Q: The target is the bacterial S23 ribosomal protein.

Target sequence: MRDFRTLAIWERAHRLTLGVYRETGGFPSSELYGLTSQTRRAAASIGANIAEGAGKDSNPEFLRFLQIASGSASELENHLLLARDLGFLVVPVYGRLSAELQDVRKMITAFMRHLQGRRRMYDEGRL

Starting minibinder: MLSREEIYDHFMYLYAVYLPDVAVKKFKEFLREEFGEENAEEAERNVKEFLREKGEDVDKLFPR

Predicted starting complex, target first:
């Protein structure tokens, strides 16, 4: 079991979420319960699932929550693309959020691969 | 022998777990253990080249 606050990937996901909240504040008020809410929820879900996974006692359980976080990252990407194409996010702002998101996705992918490899190596007695 | 992809994956994992300064320190230790002290510098240069191919800002990731 690991304190999620010590994980760099959680901190990166948290900062991304703060950025999403900041940059969605200018969306049309008609979107408050639409794209604004959906985008914020997808962003927050990334860090929440990392945190929940970090609290588990086993790598397979942690891996499952990282898989959920990865799905939330994909959902967030969809929402950011839509927001850009609707004109709610100017291209430079979209670019910054997207770059942060892709960094988080790379980290999630690497973490999942490591948990799978370590579990396999441990199961074979090669740690 | 670990492939370039496996070394890259391990580096990204360390960056997902640790703050940058600690991640780099642990990665250099990993290279020394995998390749020996004699070959660790060459291995590090090869990883940096691979990271550049992947679009990473190597100078930011590896302080001089």
């Amino acid at each position: 079991m690991r304190d999620f606050r010590t994980l760099a990937i959680w901190e990166r996901a948290h900062r991304l979420t703060l950025g999403v909240y900041r940059e969605t504040g200018g969306f049309p008020s008609s979107e408050l319960y639409g794209l604004t809410s959906q985008t914020r929820r997808a962003a927050a879900s990334i860090g929440a699932n990392i945190a929940e996974g970090a609290g588990k006692d086993s790598n397979p359980e942690f891996l499952r929550f990282l898989q959920i976080a990865s799905g939330s990252a994909s959902e967030l990407e969809n929402h950011l693309l839509l927001a850009r194409d609707l004109g709610f996010l100017v291209v430079p702002v979209y670019g910054r959020l997207s770059a942060e998101l892709q960094d988080v996705r790379k980290m999630i992918t690497a973490f999942m691969r490591h948990l799978q490899g370590r579990r396999r190596m441990y199961d074979e007695g090669r740690l | 022998m670990l492939s370039r992809e496996e070394i890259y994956d391990h580096f990204m994992y360390l960056y997902a777990v640790y703050l940058p300064d600690v991640a780099v320190k642990k990665f250099k230790e990993f290279l020394r253990e995998e390749f020996g002290e004699e070959n660790a510098e060459e291995a590090e240069r090869n990883v940096k080249e691979f990271l550049r191919e992947k679009g990473e800002d190597v100078d930011k990731l590896f302080p001089r």

Every structure and outcome here comes from prediction, and none has been measured.

The first mutant carries D9S, in the binder's helix 1. How does it fare?

A: The starting design has no reliable pose, so D9 has no known partners. The mutant is about level by the score and just as uncertain in placement. The start remains the current lead.

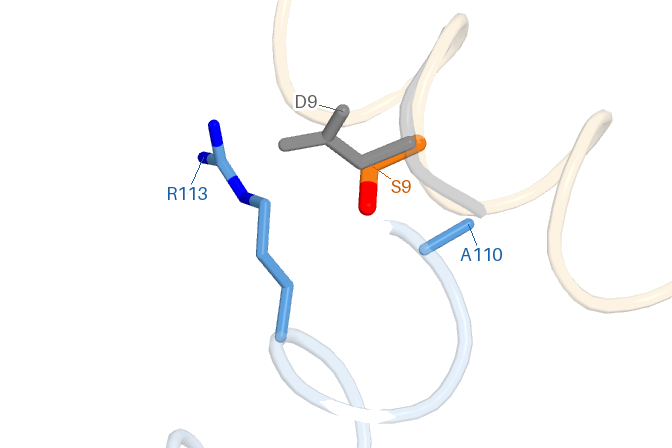
D9S is shown with target A110 and R113, the old side chain in gray, the new in orange and target residues in blue. These views use one predicted model apiece and draw its polar contacts as dashes; the text counts only contacts that most of the models share.

Q: What about Y13M, in the same helix?

A: Y13 has no assignable contacts either. By the score, this mutant is inferior, and there is still no dependable pose to explain why.

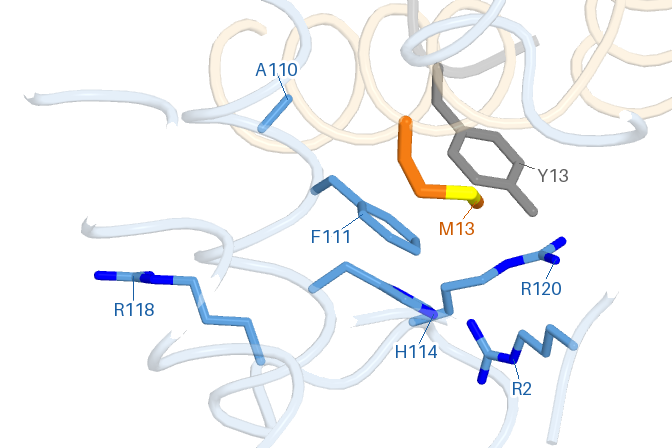
Y13M is shown with target A110, F111 and H114.

Q: And A16F, a turn further along?

A: A16's partners are also unknown. The mutant is inferior by the score. Extra bulk may be unwelcome, but with the placement unresolved, that is a guess.

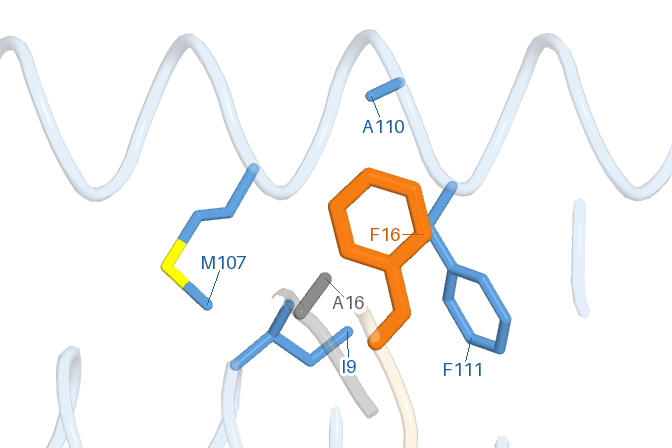
A16F is shown with target I9, M107 and F111.

Q: What if H10Q, A16W and V17Y in helix 1 come with K54E in helix 3?

A: None of the original residues can be placed against the target. The combination is inferior by the score and remains unplaced, with no single mutation to blame.

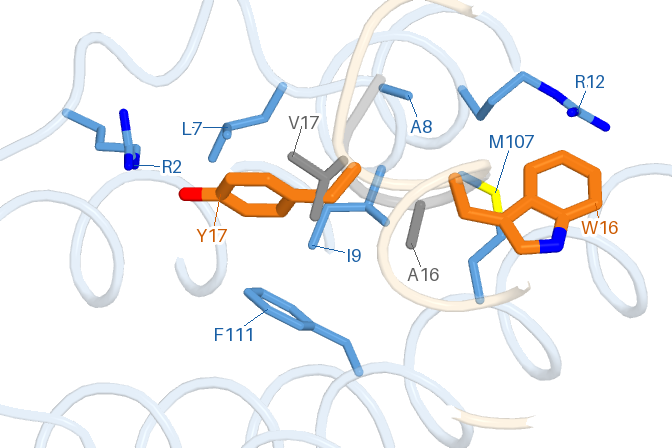
V17Y and A16W are shown with target A8, I9, M107 and F111.

Q: How does M12W do, in helix 1?

A: M12 has no established contacts. This mutant is far superior by the score and becomes the current lead. A credible pose appears, with W12 resting against target D103, K106 and M107. The broad indole ring probably anchors the binder by covering the methionine and the hydrocarbon portions of the charged side chains.

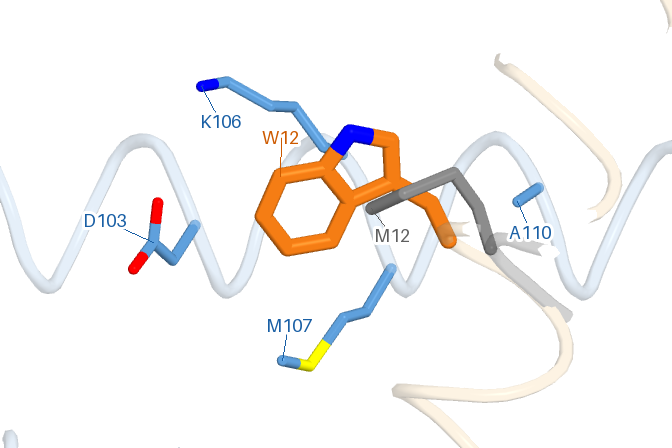
M12W is shown with target D103, K106 and M107.

Q: What happens with Y15L, nearby in that helix?

A: Y15 lies against target M107. The mutant is superior by the score, so Y15L is kept. Leucine only grazes target A8 and M107; its smaller size may let neighboring W12 settle better.

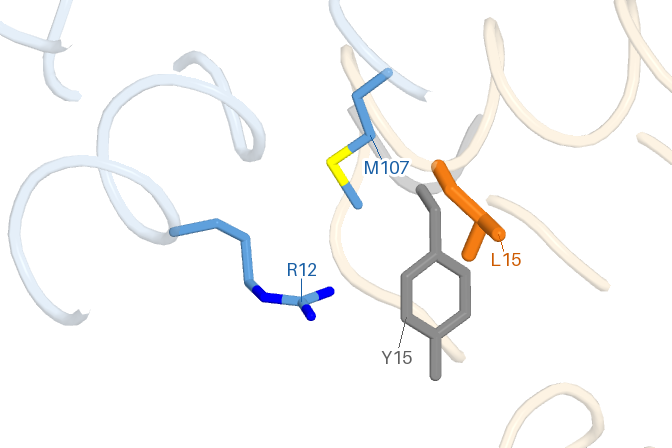
Y15L is shown with target R12 and M107.

Q: And E56D, in a binder loop?

A: E56 forms a salt bridge with target K106 while sitting near the similarly negative target D103. Superior by the score, this mutant becomes the current lead. Aspartate keeps both relationships, so the contacts don't explain the gain, though a shorter chain might balance attraction and repulsion better.

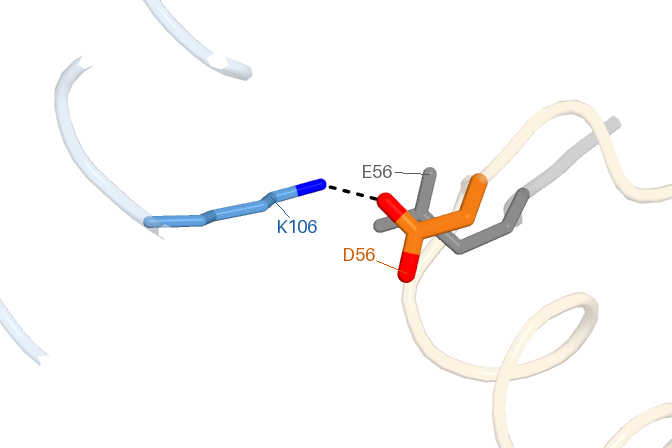
E56D is shown with target K106.

Q: What does L2P do, in the binder's opening loop?

A: L2 has no lasting contact with the target. The score is essentially unchanged, and the current lead stays. The pose shifts, with P2 brushing target M121 and binder E6 settling against it, to no evident benefit.

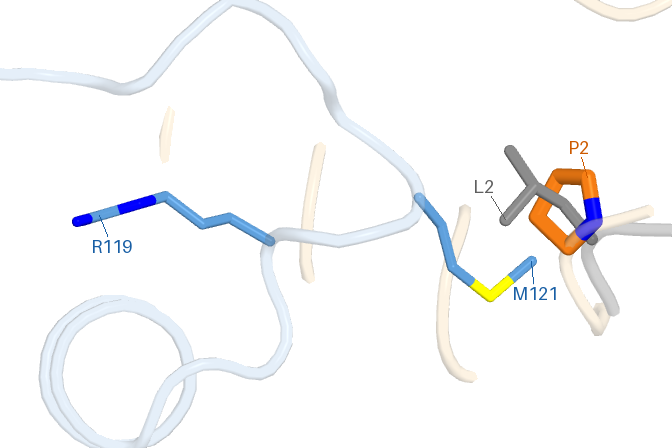
L2P is shown with target R119 and M121.

Q: How about Y13E, in helix 1?

A: In the current lead, Y13 nestles against target A110, F111 and H114 and hydrogen-bonds to that histidine. The mutant is far inferior by the score. It loses its reliable pose, likely because a charged carboxylate cannot replace an aromatic ring on this largely nonpolar patch.

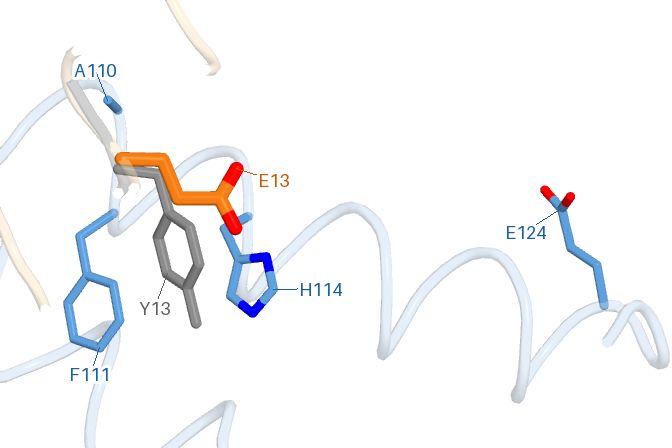
Y13E is shown with target A110, F111 and H114.

Q: And E33R, a charge reversal in helix 2?

A: E33 has no consistent target partner. The result is roughly a tie by the score, and the mutation is left out. Arginine finds no partner either, suggesting that this position lies outside the interface.

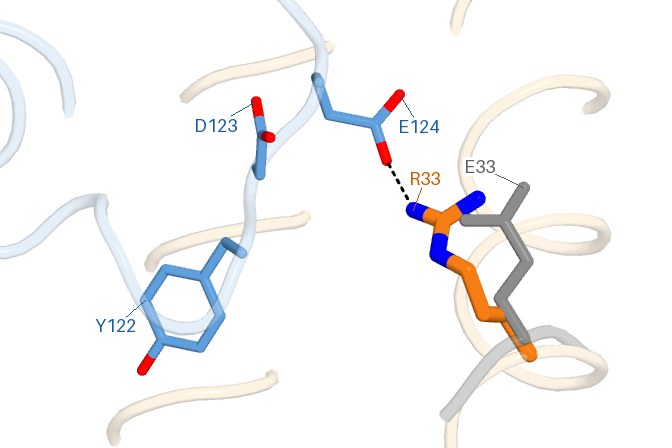
E33R is shown with target Y122, D123 and E124.

Q: What comes of L19S, in the loop after helix 1?

A: L19 skims target A8 and E11. By the score, the mutant is comparable to the current lead, which stands. Serine retains only a light touch on A8, so leucine's contacts seem to contribute little.

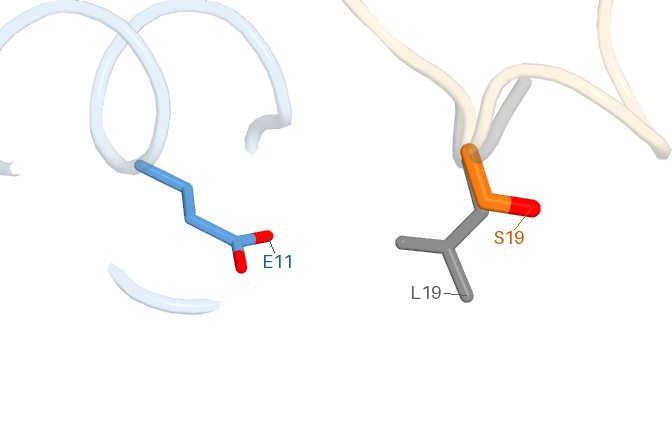
L19S is shown with target E11.

Q: What about W12Y, exchanging aromatics in helix 1?

A: W12 spans target D103, K106 and M107. This mutant is far inferior by the score. Tyrosine keeps only K106, which suggests that its single ring is too small to cover the patch.

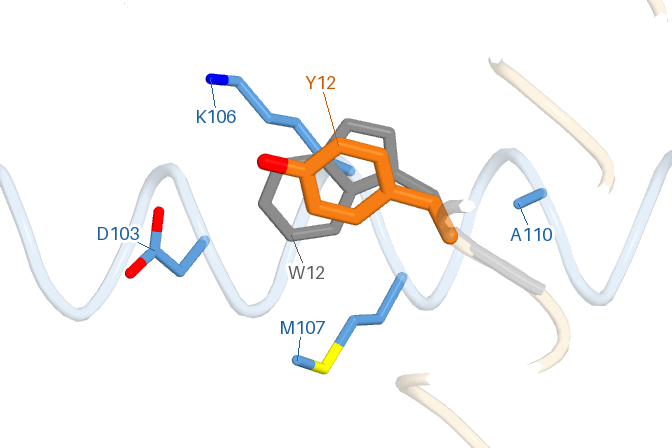
W12Y is shown with target D103, K106 and M107.

Q: How do I7V, L15Y and A16I in helix 1 fare with the loop mutation K60G?

A: I7 and K60 make no persistent target contacts, and L15 grazes target A8 and M107. A16 fits against target I9 and M107, its backbone hydrogen-bonded to those of A8 and I9. The set is far inferior by the score and has no trustworthy pose. Branched isoleucine may crowd that close backbone approach, consistent with A16F, but its effect isn't isolated.

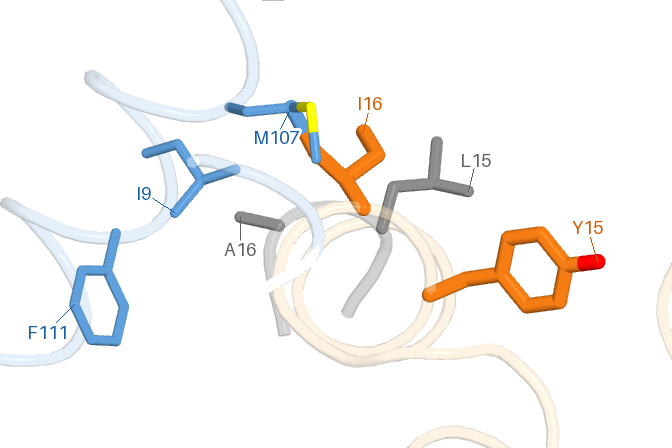
A16I and L15Y are shown with target I9, M107 and F111.

Q: And W12M and L15Y in helix 1, with Y18F and D56L in loops?

A: W12 covers target D103, K106 and M107. L15 and Y18 lightly touch target A8, L15 also reaching M107, while D56 pairs with target K106. By the score, the mutant is far inferior, and its placement becomes uncertain. Losing tryptophan is a plausible cause, though the other mutations, including removal of the salt-bridging aspartate, may contribute.

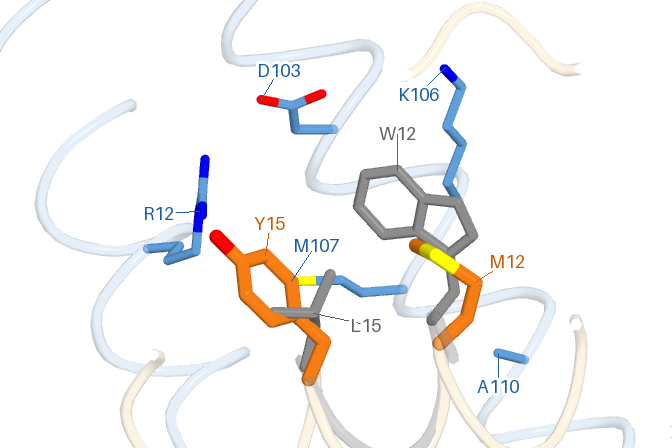
W12M and L15Y are shown with target D103, K106 and M107.

Q: How does Y13T turn out, in helix 1?

A: Y13 sits against target A110, F111 and H114, with a hydrogen bond to H114. This mutant is far inferior by the score. Threonine still meets H114 and hydrogen-bonds to the backbone of A110, but no longer reaches F111. A hydroxyl on a short side chain apparently cannot stand in for the ring.

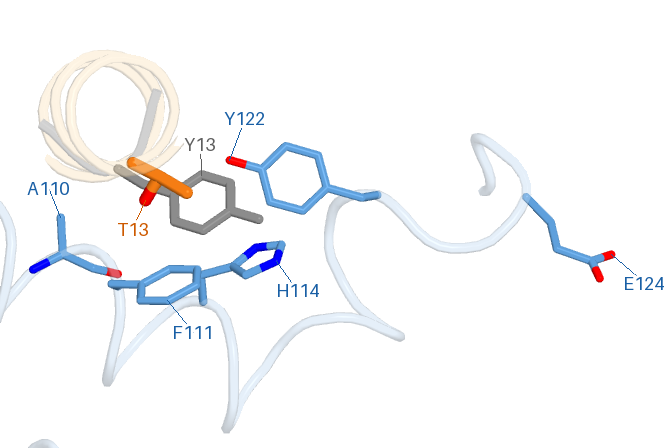
Y13T is shown with target A110, F111 and H114.

Q: What about D9S, R32K and V47A, in helices 1, 2 and 3, with R64Q in the binder's tail?

A: D9 lies against target R113 and forms a salt bridge with it; the others have no stable target contacts. The mutant is superior by the score and becomes the current lead. S9 just brushes target A110 and R113, and the other three still don't engage. These contacts don't explain the gain. D9S alone makes little difference in the starting design, and no one mutation earns the credit.

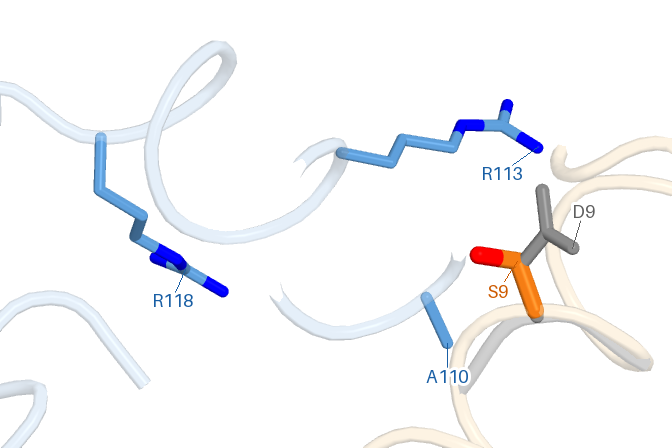
D9S is shown with target A110, R113 and R118.

Q: Which design is best overall?

A: That last mutant, which carries D9S, M12W, Y15L, R32K, V47A, E56D and R64Q. It is far superior to the start by the score, and its interface is predicted with confidence.

Final sequence: MLSREEIYSHFWYLLAVYLPDVAVKKFKEFLKEEFGEENAEEAERNAKEFLREKGDDVDKLFPQ

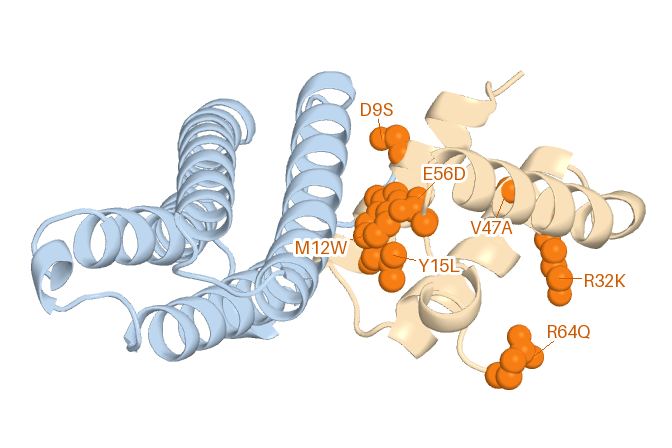
The whole final complex is shown, with the target pale blue, the binder pale orange and side chains that differ from the start as orange spheres.

Q: What does this target want from a binder?

A: The predictions favor two adjacent aromatics on helix 1: tryptophan at 12 across target D103, K106 and M107, and tyrosine at 13 against target A110, F111 and H114. Binder A16 and V17 add compact nonpolar contacts and backbone hydrogen bonds around target A8 and I9. Leucine is preferred to tyrosine at 15, and aspartate to glutamate at 56, opposite target K106. The predictions argue against smaller side chains at 12, nonaromatic ones at 13 and, more tentatively, bulk at 16.